The target is a transposase IS4-like domain-containing protein from Sulfolobaceae, possibly a single domain of it. Its site is a largely hydrophobic surface formed by two strand segments and the neighboring helices and loops.

Target sequence: MLLLAFVTQVNGMTKDEVVKALVEQVVAMGFKVRLMTLDAGFYTIDVLNFVSQFKYVIAVPVGDVKVYEEFDGEYETNSKRHRRDEQVKFRLLVYSKEKVRRKKRTLVYFARATNLDLPKGRC

Starting design, a 63-residue minibinder: MKKYYVRLYYRDPNKKGPAPTAVIEIEPGENAPDLTPDSPAYQRLRRRAREAWRRNGAFFLAV

Structure prediction before any mutation:
Amino acid sequence: MLLLAFVTQVNGMTKDEVVKALVEQVVAMGFKVRLMTLDAGFYTIDVLNFVSQFKYVIAVPVGDVKVYEEFDGEYETNSKRHRRDEQVKFRLLVYSKEKVRRKKRTLVYFARATNLDLPKGRC
Amino acid sequence: MKKYYVRLYYRDPNKKGPAPTAVIEIEPGENAPDLTPDSPAYQRLRRRAREAWRRNGAFFLAV
């Protein structure tokens, strides 16, 4: 596996502008995008709209979706988000993980947004 | 088939802590340059990354 780094000037850019700039640079060099994996800082309507043309996985703060159970299904964003009438639909995956500390067991949830059609455990 | 990974790291000078990451898995198209570590194209990318990091606080991915 070979890792490549593109360095962009990102001050003052929105998250969708950052992702677009990365994609533009790799495409301009003659590469095709196979999969985008983005952390939760990129979970925005504008990013979701842009990346839907590619295969993607985006980390989602569980508090933003408020699904506290194992889940695999269609999710639609809240239409009241910042004067945006636009809603975005995606496959939401919610996982649980058991955390054991001093003999106490708690469930921690984490979520992903994706358009992959692989089994949940492969996402 | 060769797969490459492009990782963006960046620094927001107005925020403390680690910046968000983006990883893009890519594959060569018809005229993609050779990006093995010894290739001139890869070395140019590494040089550009070091310069951008120094100038703007953007950074490059280590191989």

All structures and binding effects here are inferred by computation, not observed in experiments. Each round makes replacements in the baseline, the best binder so far. At the start, the binder's second strand pairs with the target's backbone between Lys32 and Asp39.

Round 1 changes isoleucine 24 to arginine and leucine 45 to isoleucine. This variant is predicted to bind far less tightly than the baseline. Binder Ile24 had packed against target Leu22, Val33 and Met36, while Leu45 only grazed target Met29. No reliable pose emerges, plausibly because that hydrophobic patch cannot accommodate a charge.

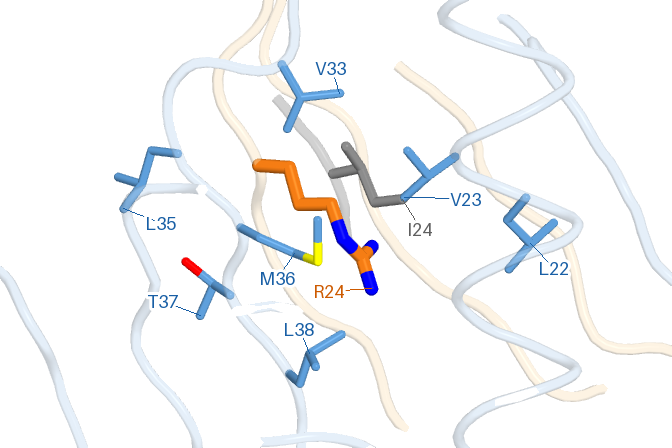
Isoleucine 24 to arginine, with the old side chain gray, the new one orange, and target residues including Leu22, Val33 and Met36 blue. The close-ups each come from a single predicted structure, whose polar contacts are dashed; the text counts only contacts that most of the models share.

What alanine 19 to lysine, proline 28 to glutamine and leucine 61 to glycine produce in round 2 is much weaker predicted binding. Again the pose is uncertain. Binder Ala19 had no consistent partner, but Pro28 touched target Phe31, and Leu61 covered target Leu4 and Ala5. Losing that nonpolar contact may be the cost.

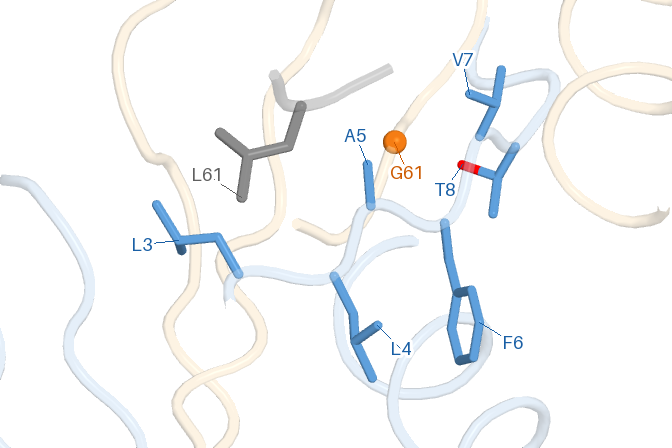
Leucine 61 to glycine, overlaid on the earlier pose beside target Leu4 and Ala5.

Round 3 tests proline 13 to phenylalanine and threonine 21 to proline. The computed verdict is a loss. Binder Phe13 hardly reaches the target, and position 21 gives up its backbone hydrogen bond with target Asp39. Proline has no amide hydrogen to donate, which could disrupt the strand pairing.

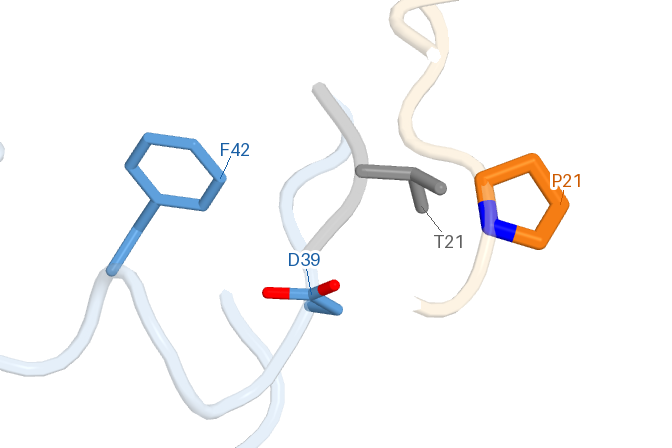
Threonine 21 to proline, near target Asp39 and Phe42.

With valine 6 to glycine, proline 37 to serine and alanine 62 to glycine in round 4, predicted affinity is about the same. All three binder positions had only marginal contacts, so there may have been little to lose. The baseline stands.

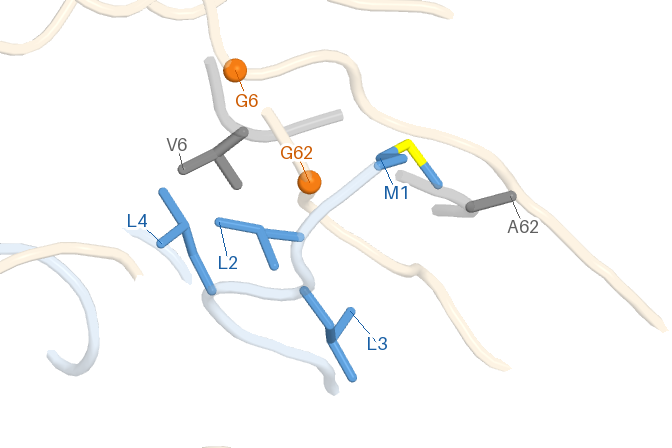
Alanine 62 to glycine and valine 6 to glycine near target Met1 through Leu4, with the old binder overlaid on the new pose.

Taken together, round 5's proline 13 to glycine and leucine 35 to glutamine appear to disfavor modelled binding. Position 13 has no steady contact either way. Binder Leu35 had rested on target Leu4 and Phe31, whereas Gln35 meets target Leu2 instead, and a polar amide probably suits these oily surroundings less well.

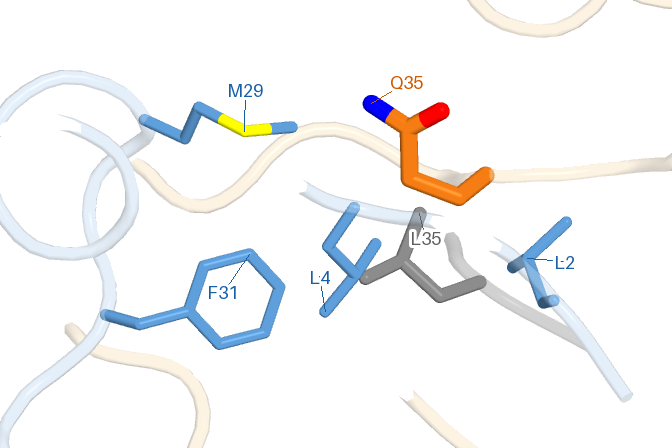
Leucine 35 to glutamine, among target Leu2, Leu4, Met29 and Phe31.

Round 6 brings isoleucine 26 to tryptophan and phenylalanine 59 to leucine, a variant expected to bind less tightly. Binder Trp26 keeps the old contacts and adds target Val23, but Ile24 parts from target Leu22, perhaps displaced by the bulk. Position 59 loses its faint touch on target Phe6 and Val7.

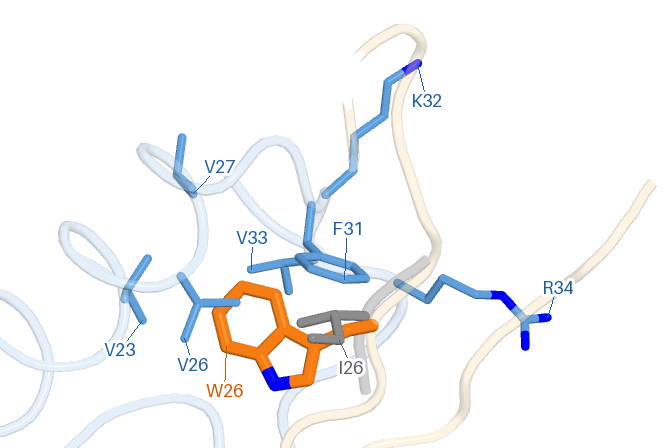
Isoleucine 26 to tryptophan, beside target Val23, Val26, Phe31 and Val33.

In round 7, tyrosine 4 to tryptophan and leucine 61 to isoleucine produce weaker predicted binding. Binder position 4 keeps target Leu2 but loses Phe31, and position 61 keeps target Ala5 but loses Leu4. Both stay hydrophobic, suggesting that shape matters too.

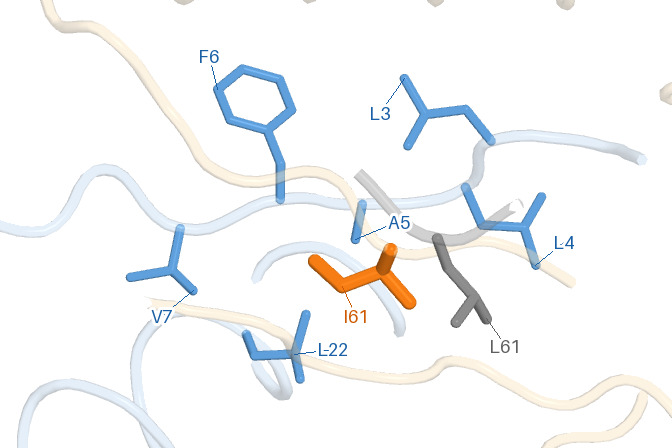
Leucine 61 to isoleucine, near target Leu4, Ala5 and Leu22.

Round 8 tries alanine 49 to tyrosine and alanine 58 to valine, and the computed verdict is a gain. Binder Ala49 had no steady contact, but Tyr49 reaches target Leu3 and Phe6. Position 58 moves from target Val7 onto Phe6. The larger side chains likely bury more of this hydrophobic strand, and both enter the baseline.

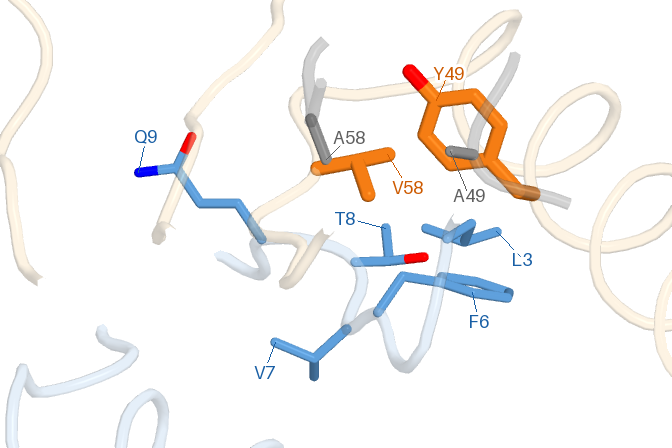
Alanine 58 to valine and alanine 49 to tyrosine, around target Leu3, Phe6 and Val7.

After round 9's alanine 22 to glycine, proline 28 to alanine and asparagine 56 to histidine, predicted affinity improves. Binder His56 adds target Val10 to the existing Thr8 contact, Ala28 stays on target Phe31, and Gly22 eases off target Leu38. Binder Thr21 and Phe59 now pack against target Phe42, so the benefit may be partly indirect. All three replacements carry forward.

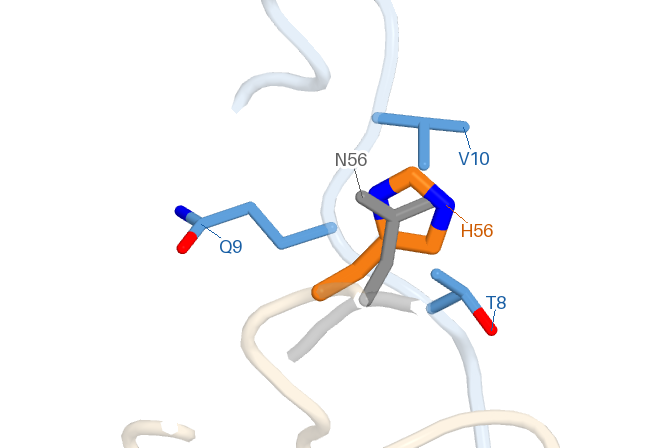
Asparagine 56 to histidine, beside target Thr8, Gln9 and Val10.

Round 10 combines valine 6 to tyrosine, leucine 45 to isoleucine and alanine 52 to serine, which appear to disfavor modelled binding strongly. Binder Leu45 now lies across target Leu3, Leu4 and Phe6, and isoleucine trades Phe6 for Met29. Its branching may also suit the binder's helix poorly. Binder Tyr6 stays on target Leu4, and Ser52 adds a hydrogen bond to target Thr8 without rescuing the variant.

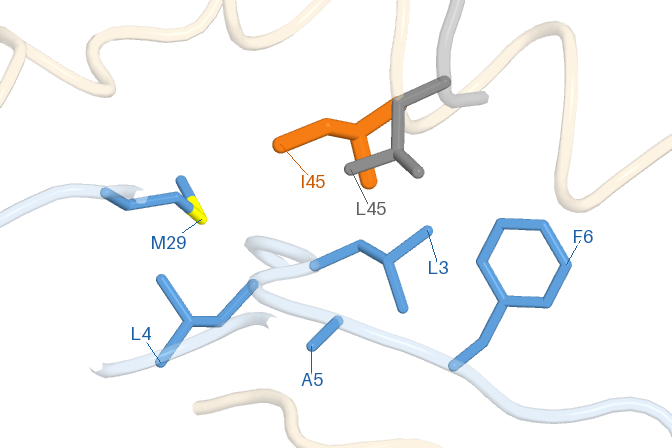
Leucine 45 to isoleucine, among target Leu3, Leu4, Phe6 and Met29.

With tyrosine 4 to valine, leucine 8 to glutamine and phenylalanine 59 to lysine, round 11 is expected to bind far less tightly. Binder Phe59 had bonded to the backbone of target Val7 and packed against Gln9, Lys15, Val18 and Phe42; lysine holds none of these. Binder Val4 leaves target Phe31, Gln8 exchanges target Phe42 for mainly polar contacts, and the pose shifts. Several hydrophobic anchors seem to go at once.

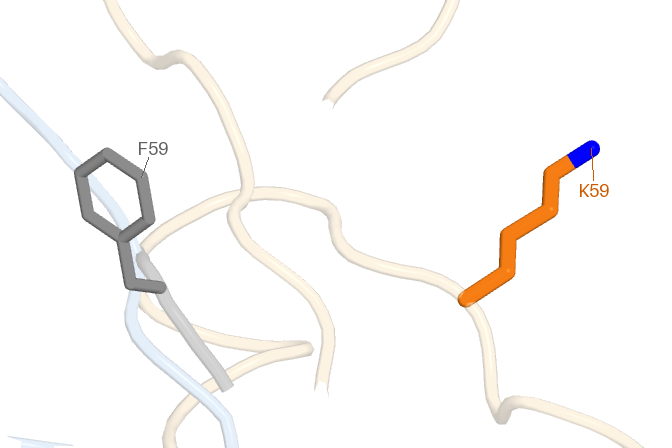
Phenylalanine 59 to lysine, with the old binder overlaid on the new pose and no target residue close enough to draw.

What glutamate 25 to glutamine and isoleucine 26 to tyrosine yield in round 12 is weaker predicted binding. Binder Gln25 keeps its backbone bonds with target Arg34 and Leu35, and Tyr26 adds target Val26, so the contacts do not explain the drop. Removing a negative charge near Arg34 might contribute.

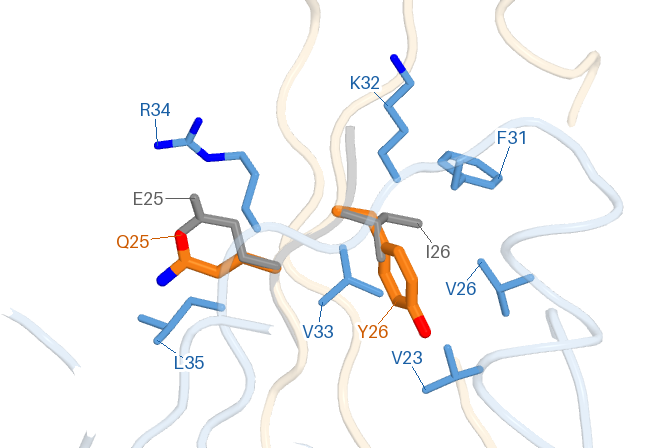
Isoleucine 26 to tyrosine and glutamate 25 to glutamine, near target Val26, Phe31, Val33 and Arg34.

Round 13 tests valine 23 to alanine and alanine 32 to isoleucine. The computed verdict is roughly neutral, and the baseline stays. Binder position 23 holds target Thr37 through its backbone, which alanine does equally well. Position 32 loses target Phe31 at no evident net cost.

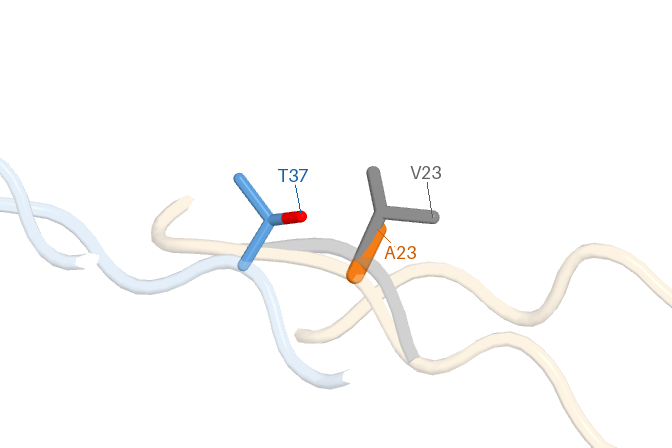
Valine 23 to alanine, opposite target Thr37.

Under alanine 28 to proline and alanine 62 to valine in round 14, predicted affinity falls. The restored binder Pro28 still meets target Phe31, and Val62 extends from target Met1 to Leu2 and Leu3. Elsewhere, binder Tyr9 loses target Met1 and Tyr42 its hydrogen bond to target Leu3, but the cause remains unclear.

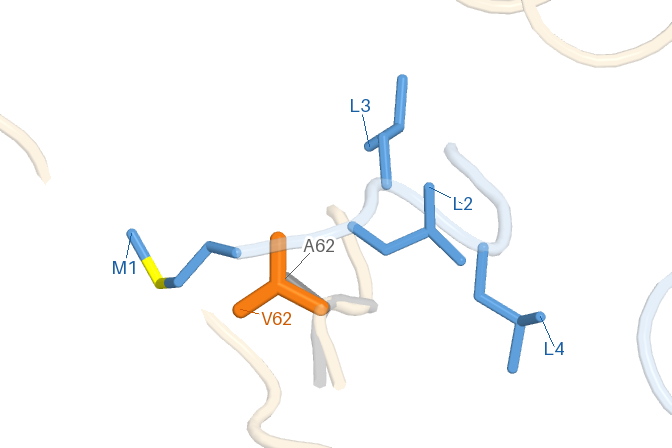
Alanine 62 to valine, beside target Met1 through Leu4.

Round 15's asparagine 31 to glutamine, valine 58 to glutamine and phenylalanine 60 to isoleucine appear to disfavor modelled binding heavily. Binder position 31 remains peripheral. Gln58 leaves target Phe6, and position 60 abandons target Met1, Leu3 and Phe6 for Leu22. Uncovering the Phe6 ring is a plausible reason.

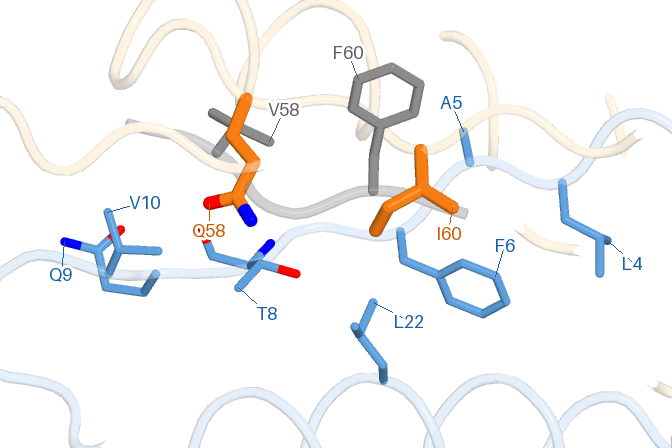
Phenylalanine 60 to isoleucine and valine 58 to glutamine, near target Phe6, Thr8 and Leu22.

Round 16, with glutamate 25 to methionine, leucine 45 to tyrosine and histidine 56 to aspartate, is expected to bind less tightly. Binder Met25 preserves the strand pairing, but Tyr45 loses target Leu3 and Phe6 while gaining Met29, and Asp56 only brushes target Thr8 and Val10. Thinner packing along this stretch may be responsible.

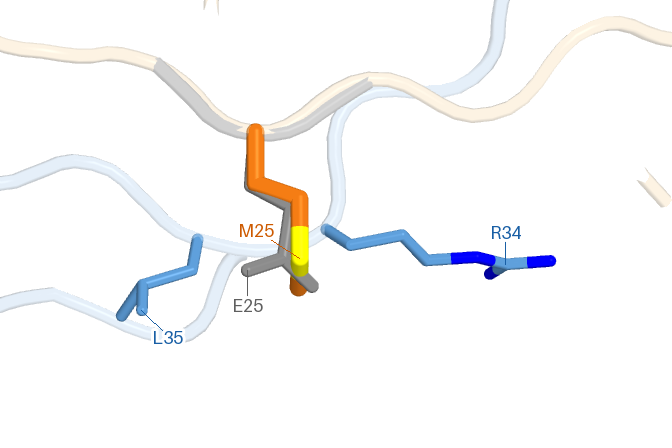
Glutamate 25 to methionine, beside target Arg34 and Leu35.

In round 17, threonine 21 to asparagine, glycine 22 to asparagine and isoleucine 26 to leucine give weaker predicted binding. Binder Thr21 had hydrogen-bonded to target Asp39 and packed on Phe42. Asn21 loses both partners and Asn22 takes them up, suggesting a less favorable local arrangement. Binder Leu26 adds target Val26, with no net benefit.

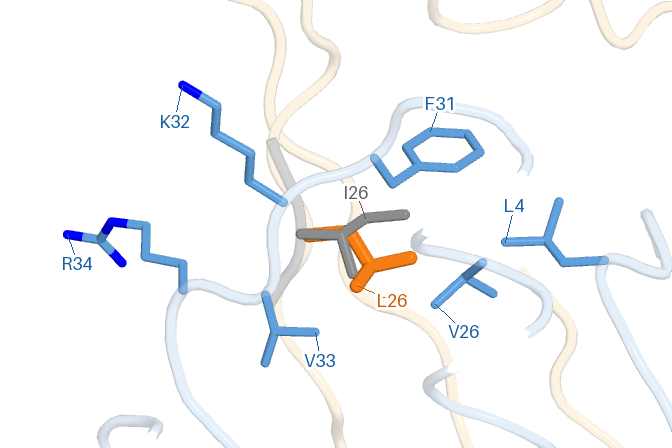
Isoleucine 26 to leucine, among target Val26, Phe31 and Val33.

Round 18 tries proline 33 to valine, tyrosine 42 to lysine and glycine 57 to proline, and the computed verdict is a gain. Binder Val33 gives up target Phe31 but forms a backbone hydrogen bond with target Met29, perhaps using the amide hydrogen proline lacked. Binder Pro57 keeps the backbone bond to target Gln9 and may stiffen its loop. Lys42 retains target Leu2 while losing both packing and a hydrogen bond with Leu3. All three are kept, though their separate effects are unknown.

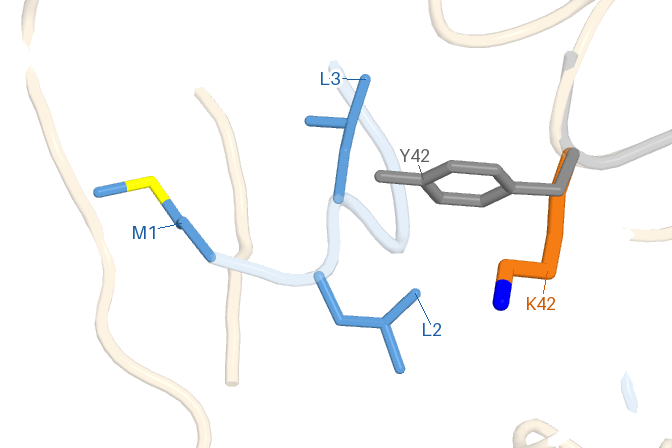
Tyrosine 42 to lysine, near target Met1, Leu2 and Leu3.

The best design combines the replacements from rounds 8, 9 and 18. It is predicted to bind far better than the start, with a confidently modelled interface.

Final design: MKKYYVRLYYRDPNKKGPAPTGVIEIEAGENAVDLTPDSPAKQRLRRRYREAWRRHPVFFLAV

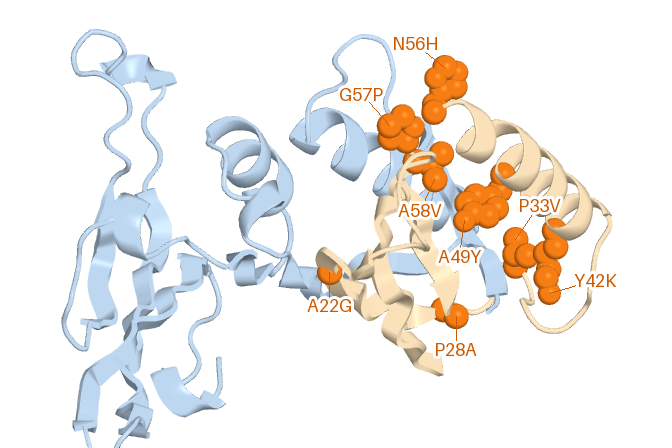
The final complex, with the target pale blue, the binder pale orange and side chains that differ from the start as orange spheres.

The predictions favor a binder that pairs with both target strand segments and covers their hydrophobic faces. Binder positions 21, 23, 25 and 27 bond to the backbone from target Asp39 to Lys32, while 57, 59, 61 and 63 do so from target Gln9 to Leu2. Binder Val33 adds a backbone bond to target Met29, and Glu27 a salt bridge with target Arg34.

Among binder side chains, the models prefer isoleucine at 24 and 26 against target Val33, and Tyr4 and Leu35 on target Phe31. They favor Leu45, Tyr49 and Phe60 over target Leu3 and Phe6, Phe59 against target Val18 and Phe42, Leu61 on target Ala5 and Leu22, and His56 beside target Thr8 and Val10. Since every round combines replacements, these individual preferences are inferences. The predictions argue against charged or polar groups at the hydrophobic anchors, glycine at 61, proline at 21 and aromatic bulk at 26, and even leucine-to-isoleucine swaps at 45 and 61 deserve caution.